The target is a type II toxin-antitoxin system RelE/ParE family toxin.

Target sequence: MQKYRIVITDLAEADLRDIANYIANELLEPTTARKMITRIAEATFQLEQMPFRNGLVRDERLAANGIRHILVDSYIVFYVISEKEETVTIIRILYGKRQWSSLL

Starting antibody Fv, numbered sequentially along each chain: VH: QVELVQSGAEVKKPGESLKISCKGSGYTFTKYNIGWVRQAPGKGLEWMGIINPKNSLTRYSPSFQGQVTISADKSISTAYLQWSSLKASDTAMYYCARGETSFPRDHFDYWGQGTLVTVSS VL: DIALTQPASVSGSPGQSITISCTGTSSNIGGNEFVSWYQQHPGKAPKLMIYEVDDRPSGVSNRFSGSKSGNTASLTISGLQAEDEADYYCSSIDNIRGGSVFGGGTKLTVL

Co-folded model of the target and the binder:
């Protein structure tokens, strides 16, 4: 069974911290923030196996660059796959309503 | 059916203490935050702070940190705004408002009728 | 402390469309999707008209629409009516200051 290594970019890590901070400190829901971070982490760890199962984004430019996504509640995890390096790179984690195509 | 009912108008002198209330009904009180907004006569809205009644966590605007205390008693579905020593500059209308906590959201969807606080010699 | 800039007043005639601007920074309007608009008639509490940039609560007319570009959010009122005459406030969270900030307010006059 082929397993891919998961790599998180500095930008995606900052996105995750921003999500956690918003829920915990602006909404005053620290328990919900931890649950959300756990859900996102679980979804990204599933990419170790069958990372091609999730679809390319609908934007034609981004899809041509191999950008794929997972939906986790209101958030979108964007990633790319390197078959040569057997690596999945998490590039951004963004609120789905944001104009995310310009941030990729 | 969602309703926020605030305590009545207050006329106070400088140096006096005051605690005004905001009672929520028609919804599960602990599922929403309560924010407080000040409006001085003829002026705009100012965000003062917010409380989560479920866990009593609060956050204050820097302009109001240490100037007021926001609290809640979830057993009676009531939030409070209080001063230990009023100043004439505290004369204003004070609104409470319900903050959406459904993730991810942050807006005031229902407002109380306002409590007018007048502080004069 | 006002972090968001609105024009002091705008006016329009019945049936016209008007737009109210709200300008902030990359720490608030430019950096998140949590922008709201409130309408306040004289002597009344504010009423939520728009949240999350462009969403309307149930019961708010579709004549009210919101948008943003860069650091500026906009409220557009189409088919202007006399009852639209009110003060309008924008708000956003601010990631550096913490909490929400309001704009200074805009008085809309219907001529």
């Amino acid at each position: 069974m082929q397993k891919y290594r998961i790599v998180i970019t500095d930008l995606a890590e900052a996105d995750l911290r921003d999500i956690a901070n918003y829920i915990a400190n602006e909404l005053l829901e620290p328990t919900t923030a931890r649950k959300m971070i756990t859900r996102i982490a679980e979804a990204t760890f599933q990419l170790e196996q069958m990372p091609f199962r999730n679809g390319l984004v609908r934007d034609e430019r981004l899809a041509a660059n191999g950008i794929r996504h997972i939906l986790v509640d209101s958030y979108i995890v964007f990633y790319v796959i390197s078959e040569k390096e057997e690596t999945v790179t998490i590039i951004r984690i963004l609120y789905g309503k944001r104009q995310w195509s310009s941030l990729l | 059916q969602v309703e926020l009912v605030q305590s009545g108008a207050e006329v106070k002198k400088p140096g006096e203490s005051l605690k005004i209330s905001c009672k929520g009904s028609g919804y599960t009180f602990t599922k929403y935050n309560i924010g407080w907004v000040r409006q001085a006569p003829g002026k705009g809205l100012e965000w003062m702070g917010i409380i989560n009644p479920k866990n009593s966590l609060t956050r204050y605007s820097p302009s109001f940190q240490g100037q007021v205390t926001i609290s809640a008693d979830k057993s009676i579905s009531t939030a409070y705004l209080q001063w230990s020593s009023l100043k004439a500059s505290d004369t204003a209308m004070y609104y409470c408002a319900r903050g959406e906590t459904s993730f991810p959201r942050d807006h005031f969807d229902y407002w109380g009728q306002g409590t007018l606080v007048t502080v004069s010699s | 402390d006002i972090a968001l800039t609105q024009p002091a007043s705008v006016s329009g005639s019945p049936g016209q469309s008007i737009t109210i601007s709200c300008t902030g920074t990359s720490s608030n309007i430019g950096g998140n999707e949590f922008v709201s608009w409130y309408q306040q008639h004289p002597g009344k509490a504010p009423k939520l008209m728009i949240y999350e940039v462009d969403d309307r609560p149930s019961g708010v007319s579709n004549r009210f629409s919101g948008s943003k570009s860069g650091n500026t959010a906009s409220l557009t009122i189409s088919g202007l009516q006399a009852e639209d005459e009110a003060d309008y406030y924008c708000s956003s969270i601010d990631n550096i200051r913490g909490g929400s900030v309001f704009g200074g307010g805009t008085k809309l006059t219907v001529l």

All structures and binding outcomes here are predictions, with no experimental measurements behind them.

What does heavy Pro104 to Phe do in CDR-H3? It is predicted to weaken binding greatly. The proline rests against target Ser74 and Tyr95, whereas the variant cannot be placed reliably on the target. The loop may need proline's rigidity, or may lack room for a phenyl ring. The starting design remains the parent.

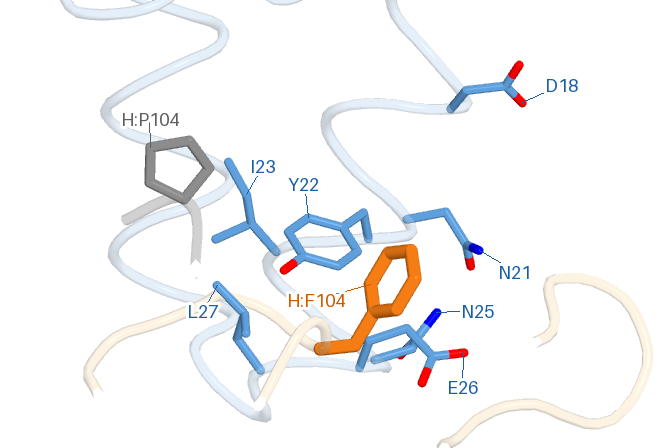
Heavy Pro104 to Phe is overlaid on the parent's pose near target Tyr22, Ile23 and Leu27, with the old side chain gray, the new one orange and target residues blue. Dashes in these pictures mark polar contacts in a single prediction; the text follows the consensus of the predictions, so the two can differ.

How does heavy Arg105 to Ala fare, one position along? Predicted affinity is higher, and this variant becomes the parent. Both residues hydrogen-bond to target Tyr22 through their backbone, so that contact needs no long side chain. Elsewhere, heavy Thr101 meets target Glu29 and light Glu52 gains a salt bridge to target Lys97, while heavy Pro104 leaves target Ser74. The benefit may be indirect.

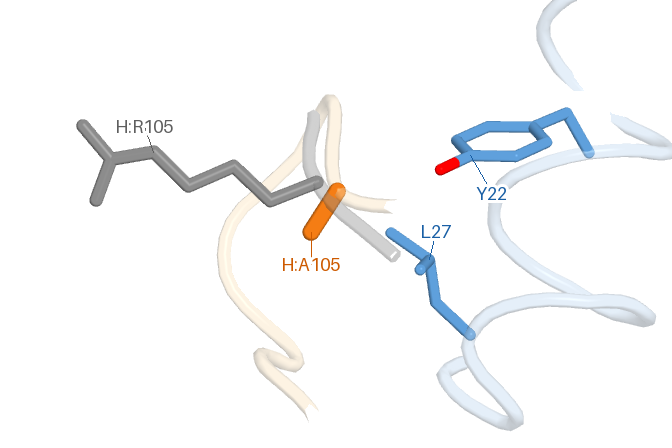
Heavy Arg105 to Ala is shown with target Tyr22 and Leu27.

What if heavy Asn33 to Tyr, Ile50 to Trp and Ala105 to Ile come together? The set is predicted to be strongly deleterious, and no dependable pose emerges. In the parent, heavy Asn33 in CDR-H1 bonds to the backbone of target Leu27, and heavy Ile50 in CDR-H2 grazes target Leu28. Three larger side chains may crowd the interface.

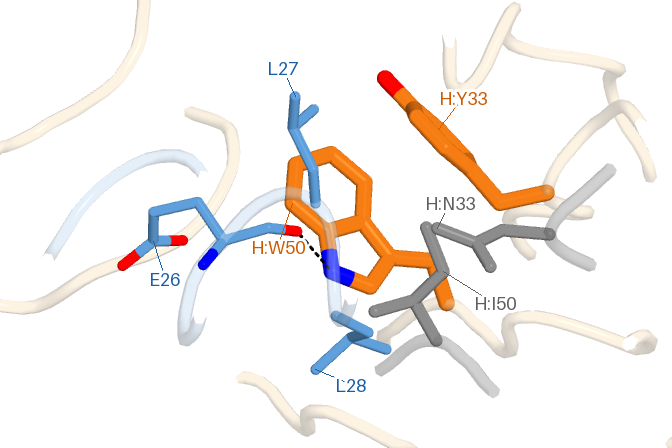
Heavy Asn33 to Tyr and Ile50 to Trp appear beside target Glu26, Leu27 and Leu28.

What follows from heavy Asp106 to His in CDR-H3? Predicted affinity is much lower. The aspartate only brushes target Tyr22, and the variant has no reliable placement, so the contacts do not explain a loss this large.

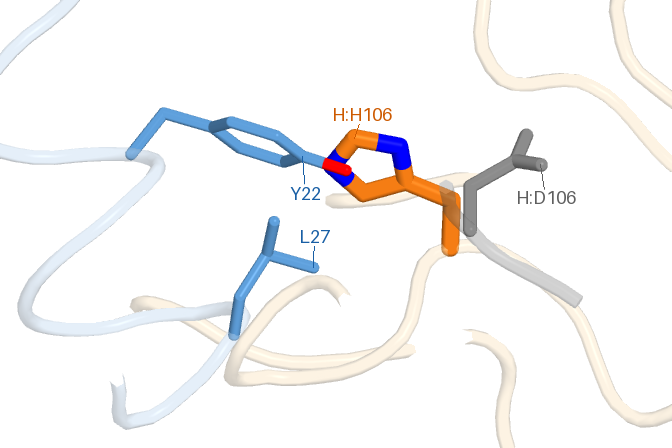
Heavy Asp106 to His is laid onto the parent's pose beside target Tyr22 and Leu27.

How do heavy Thr101 to Leu, light Phe34 to Leu and light Ile96 to Pro combine? They are predicted to be very harmful, leaving the binding arrangement uncertain. The parent's threonine lies against target Glu29, its phenylalanine meets target Tyr22 and Tyr95, and its isoleucine has no lasting contact. Lost aromatic packing is one possible cause, and a CDR-L3 distorted by proline is another.

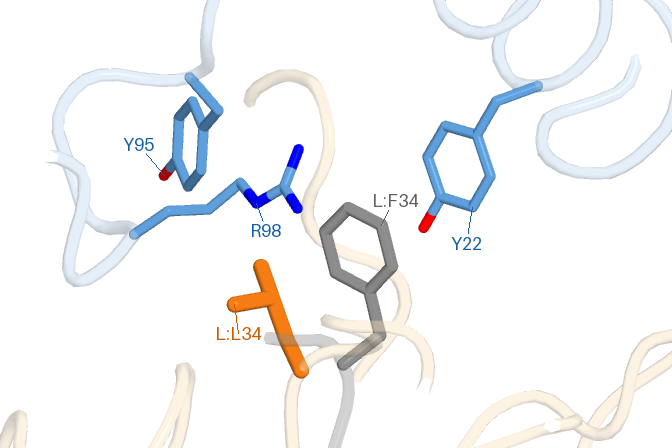
Light Phe34 to Leu is drawn with target Tyr22, Tyr95 and Arg98.

What about light Glu33 to Trp, Glu52 to Asp and Gly99 to Arg? This variant is predicted to weaken binding severely and yields no trustworthy complex. In the parent, light Glu33 lies against target Tyr95 and Arg98, light Glu52 bonds to target Tyr95 and Lys97, and the light Gly99 backbone bonds to target Glu26. Removing one acid and shortening another probably suits the target's lysine and arginine poorly, though replacing glycine could also matter.

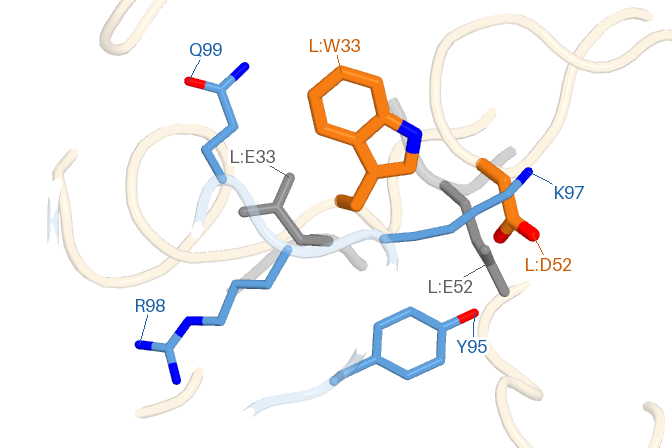
Light Glu33 to Trp and Glu52 to Asp are shown near target Tyr95, Lys97 and Arg98.

Do heavy Phe103 to Met, light Gly31 to Leu and light Ile93 to Arg change the picture? Together they are predicted to be neutral, so the parent stays. Methionine keeps the contact with target Tyr75 and trades target Met36 and Asp73 for Tyr22 and Tyr95. The leucine's backbone bonds to target Arg98, and the new arginine adds a salt bridge to target Glu26. Added contacts need not raise predicted affinity.

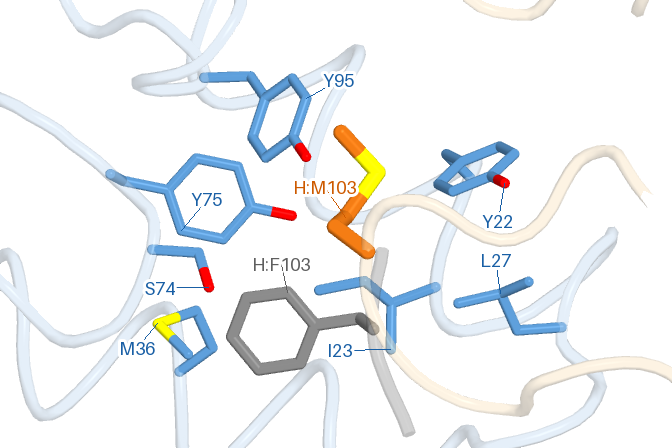
Heavy Phe103 to Met is shown among target Tyr22, Met36, Tyr75 and Tyr95.

What comes of heavy Thr101 to Ile, heavy Ser102 to Arg and light Gly98 to Thr? Predicted affinity is far lower, with no credible pose. In the parent, heavy Thr101 contacts target Glu29, while the serine and glycine just skim target Leu27 and Glu26, respectively. These small residues may matter for loop shape or clearance.

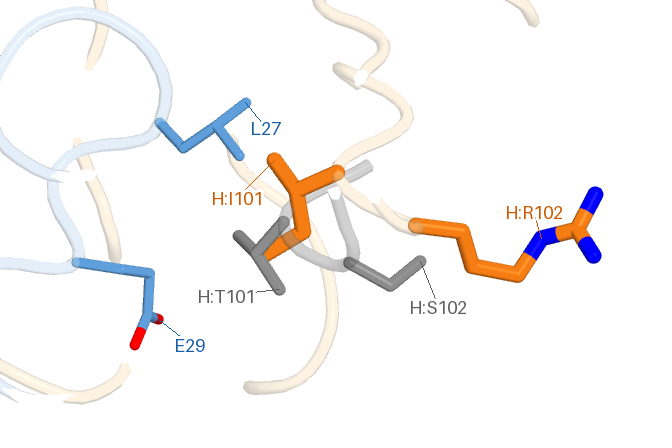
Heavy Thr101 to Ile and Ser102 to Arg appear with target Leu27 and Glu29.

How does the parent take heavy Ile50 to Gln, light Asp55 to Glu and light Ile93 to Met? The combination is predicted to be highly deleterious, and its placement is unresolved. Beforehand, heavy Ile50 grazes target Leu28, light Asp55 forms a salt bridge with target Lys97, and light Ile93 sits against target Tyr22 and Glu26. These contacts do not reveal which mutation is responsible.

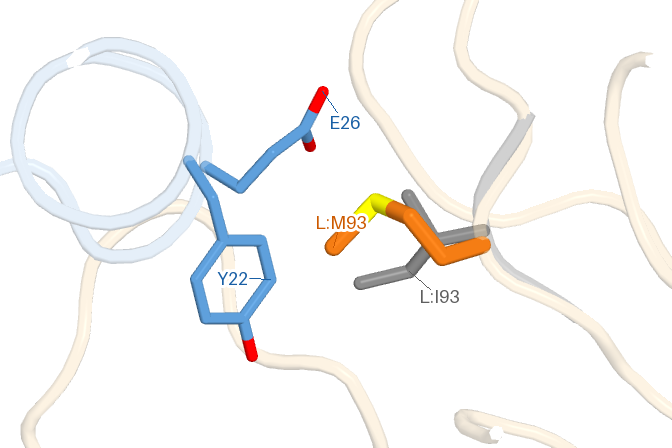
Light Ile93 to Met is superimposed on the parent's pose near target Tyr22 and Glu26.

What happens with heavy Tyr32 to His, Gly99 to Arg and Asp106 to His? They are predicted to strengthen binding, and all three enter the parent. Where glycine has no stable contact, heavy Arg99 in CDR-H3 bonds to the backbone of target Glu26 and Leu27 and leans on that leucine. Heavy His106 packs against target Tyr22, while heavy His32 makes no persistent contact. The backbone bond to target Tyr22 passes from heavy Ala105 to Pro104. Since His106 alone is predicted to be very harmful, its effect appears to depend on its companions, plausibly Arg99.

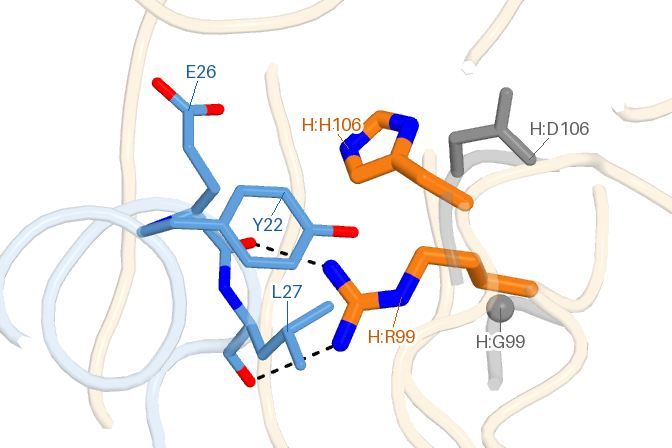
Heavy Asp106 to His and Gly99 to Arg are drawn with target Tyr22, Glu26 and Leu27.

What does light Glu52 to Arg do in CDR-L2? It is predicted to weaken binding sharply. Glutamate hydrogen-bonds to target Tyr95 and forms a salt bridge with target Lys97, whereas arginine loses both and merely brushes the tyrosine. A longer, positive side chain probably fits poorly beside the lysine.

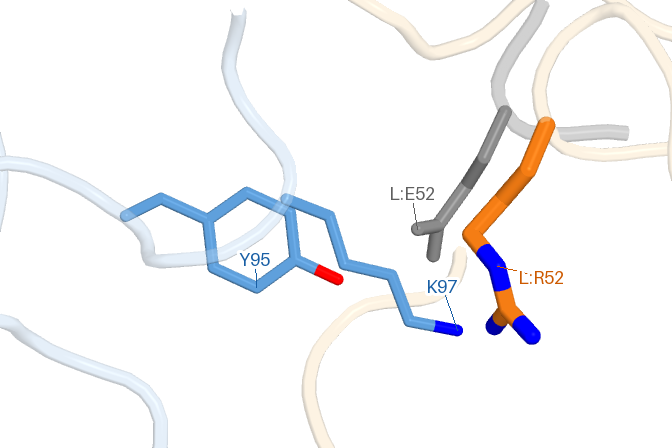
Light Glu52 to Arg is shown beside target Tyr95 and Lys97.

Where do heavy Arg59 to Gln, light Asp55 to Ser and light Gly99 to Asn lead? Predicted affinity is much lower, and the complex cannot be modelled reliably. The parent's heavy Arg59 bonds to the backbone of target Asn25 and pairs with target Glu26, which the light Gly99 backbone also holds. Light Asp55 pairs with target Lys97. Removing the binder's charge from both pairs is a likely cost.

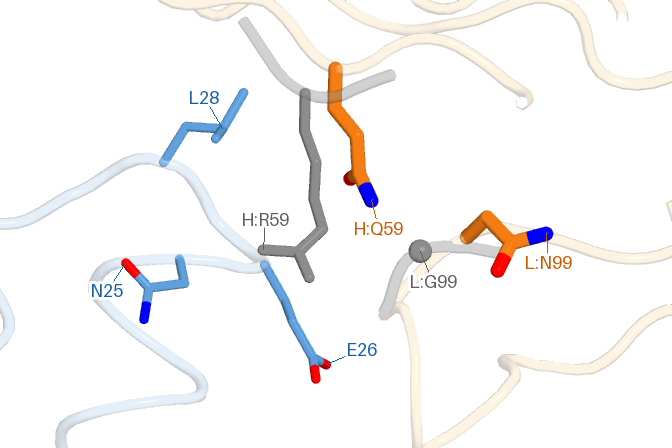
Heavy Arg59 to Gln and light Gly99 to Asn appear near target Asn25, Glu26 and Leu28.

What is the effect of heavy Leu57 to Lys, heavy Phe103 to His and light Glu33 to Gly? The set is predicted to be harmless but no improvement, and is not kept. Lysine preserves leucine's packing against target Leu28 and Pro30. Histidine gives up target Leu27 and Met36, but reaches target Tyr22 and Tyr95 and hydrogen-bonds to Tyr75. Glycine loses target Tyr95 and Arg98, although light Asn32 picks up the latter. Gains and losses may cancel.

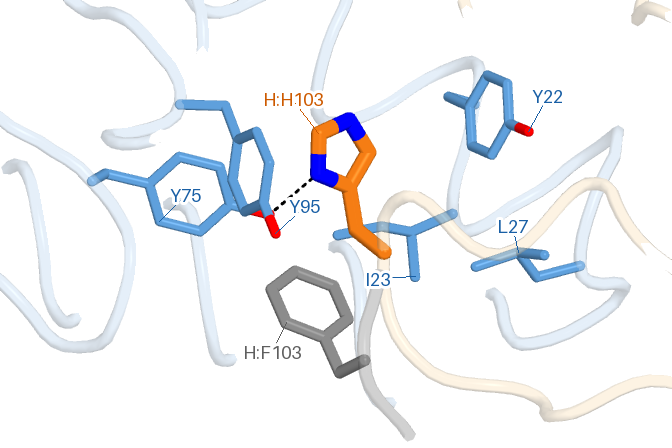
Heavy Phe103 to His is shown with target Tyr22, Ile23, Tyr75 and Tyr95, the parent laid onto the variant's pose.

How do heavy Phe103 to Leu, heavy Ala105 to Arg and light Ile93 to Val fare? They are predicted to be beneficial, and this variant becomes the parent. Heavy Leu103 keeps target Ile23, releases target Leu27, Met36 and Tyr75, and bonds through its backbone to target Ser74. Heavy Pro104 gains packing against target Tyr22 and Tyr75. The restored arginine touches the target only lightly, and valine keeps target Glu26 but loses Tyr22. Smaller neighbors may let the proline settle in, though no single mutation can be credited.

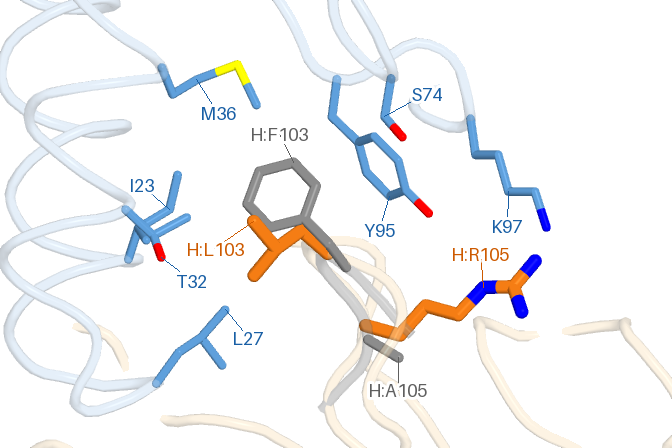
Heavy Phe103 to Leu and Ala105 to Arg are drawn with target Ile23, Leu27, Ser74 and Tyr95.

What about heavy Leu57 to Phe, heavy Arg105 to Lys and light Gly99 to Asp? These are predicted to be strongly deleterious, with no convincing pose. In the parent, heavy Leu57 covers target Leu28 and Pro30, heavy Arg105 makes only glancing contacts, and the light Gly99 backbone bonds to target Glu26. Aspartate may repel that glutamate, or phenylalanine may be too broad for its site.

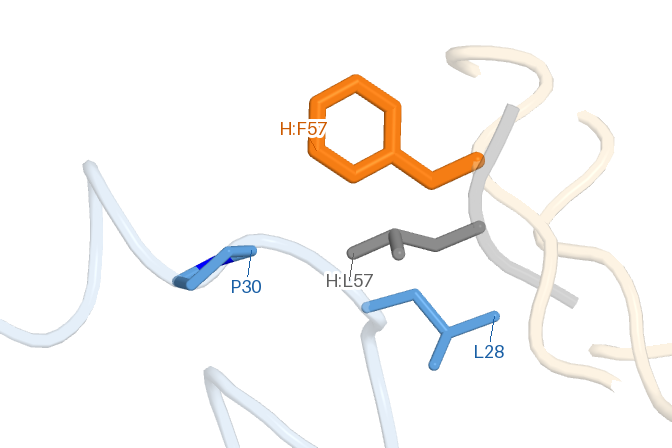
Heavy Leu57 to Phe is shown against target Leu28 and Pro30.

What results from heavy Leu103 to His, light Glu33 to Gly and light Phe34 to Pro? Predicted affinity is far lower. Histidine keeps target Ile23 but loses the bond to target Ser74, and glycine gives up target Lys97 and Arg98. Proline only grazes target Tyr22, where phenylalanine engages both it and Tyr95. The histidine and glycine appear in an earlier neutral variant, which makes proline the leading suspect, although the parent differs.

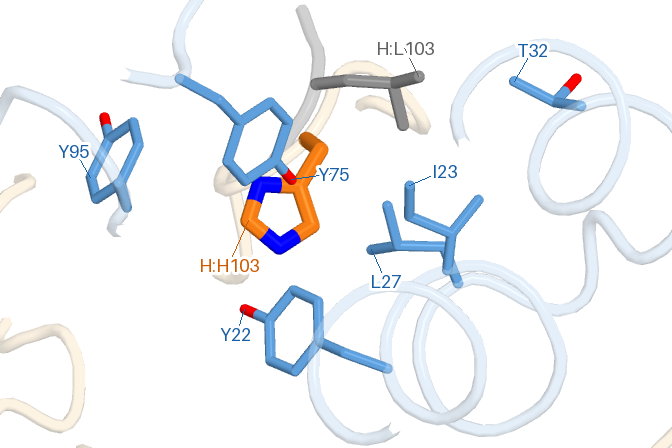
Heavy Leu103 to His appears among target Tyr22, Ile23, Tyr75 and Tyr95.

How do heavy Asn33 to His, light Glu33 to Tyr and light Phe34 to Asn compare with the parent? They are predicted to be harmful and are not kept. Histidine retains the bond to the backbone of target Leu27 and adds one to target Glu29. Tyrosine keeps target Arg98 and exchanges target Lys97 for a bond to the backbone of Gln99. Asparagine hydrogen-bonds to target Tyr22 but loses the ring's packing, while heavy Pro104 and His106 lose packing against target Tyr75 and Tyr22, respectively. The new hydrogen bonds apparently cannot make up the difference.

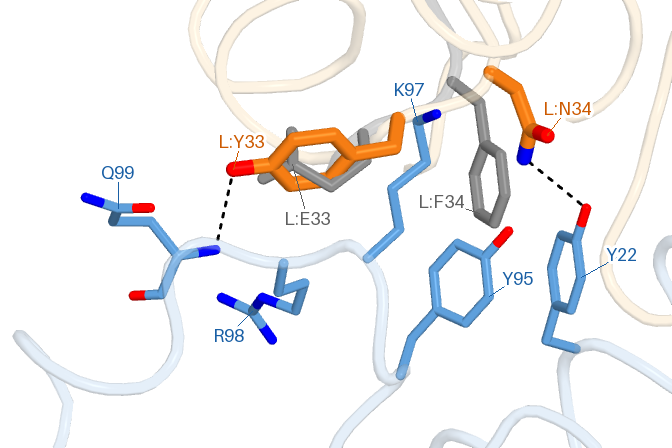
Light Glu33 to Tyr and Phe34 to Asn are shown with target Tyr22, Tyr95, Arg98 and Gln99.

The best design overall carries heavy Tyr32 to His, Gly99 to Arg, Phe103 to Leu and Asp106 to His, plus light Ile93 to Val, with heavy position 105 back at arginine. Its interface is modelled with confidence, and its predicted affinity is much higher than that of the starting design.

Its sequence: VH: QVELVQSGAEVKKPGESLKISCKGSGYTFTKHNIGWVRQAPGKGLEWMGIINPKNSLTRYSPSFQGQVTISADKSISTAYLQWSSLKASDTAMYYCARRETSLPRHHFDYWGQGTLVTVSS VL: DIALTQPASVSGSPGQSITISCTGTSSNIGGNEFVSWYQQHPGKAPKLMIYEVDDRPSGVSNRFSGSKSGNTASLTISGLQAEDEADYYCSSVDNIRGGSVFGGGTKLTVL

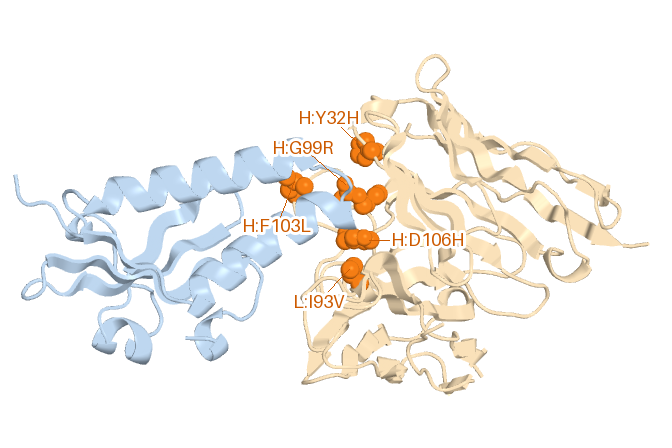
The whole final complex shows the target in pale blue, the binder in pale orange and side chains that differ from the start as orange spheres.

Against this target, the predictions favor a polar grip on the stretch from target Asn25 to Glu29. Heavy Asn33, Asn52, Asn55 and Arg59 bond to its backbone, heavy Arg59 and Lys54 pair with its glutamates, and heavy Leu57 covers target Leu28 and Pro30. Around target Tyr22, Tyr75 and Tyr95, they favor proline at heavy 104 and an aromatic ring at light 34. Near target Lys97, they favor acids at light 52 and 55. Heavy Arg99 and His106 are favored as a set with His32. Heavy 103 is more permissive, accepting phenylalanine, methionine or histidine in suitable company, with leucine in the best design.

The predictions argue against phenylalanine at heavy 104, arginine at light 52 and heavy His106 on its own. Less directly, since the evidence comes from combined mutations, they also discourage removing the ring at light 34, adding a side chain at light Gly99, and enlarging the residues around target Leu27 and Leu28 indiscriminately.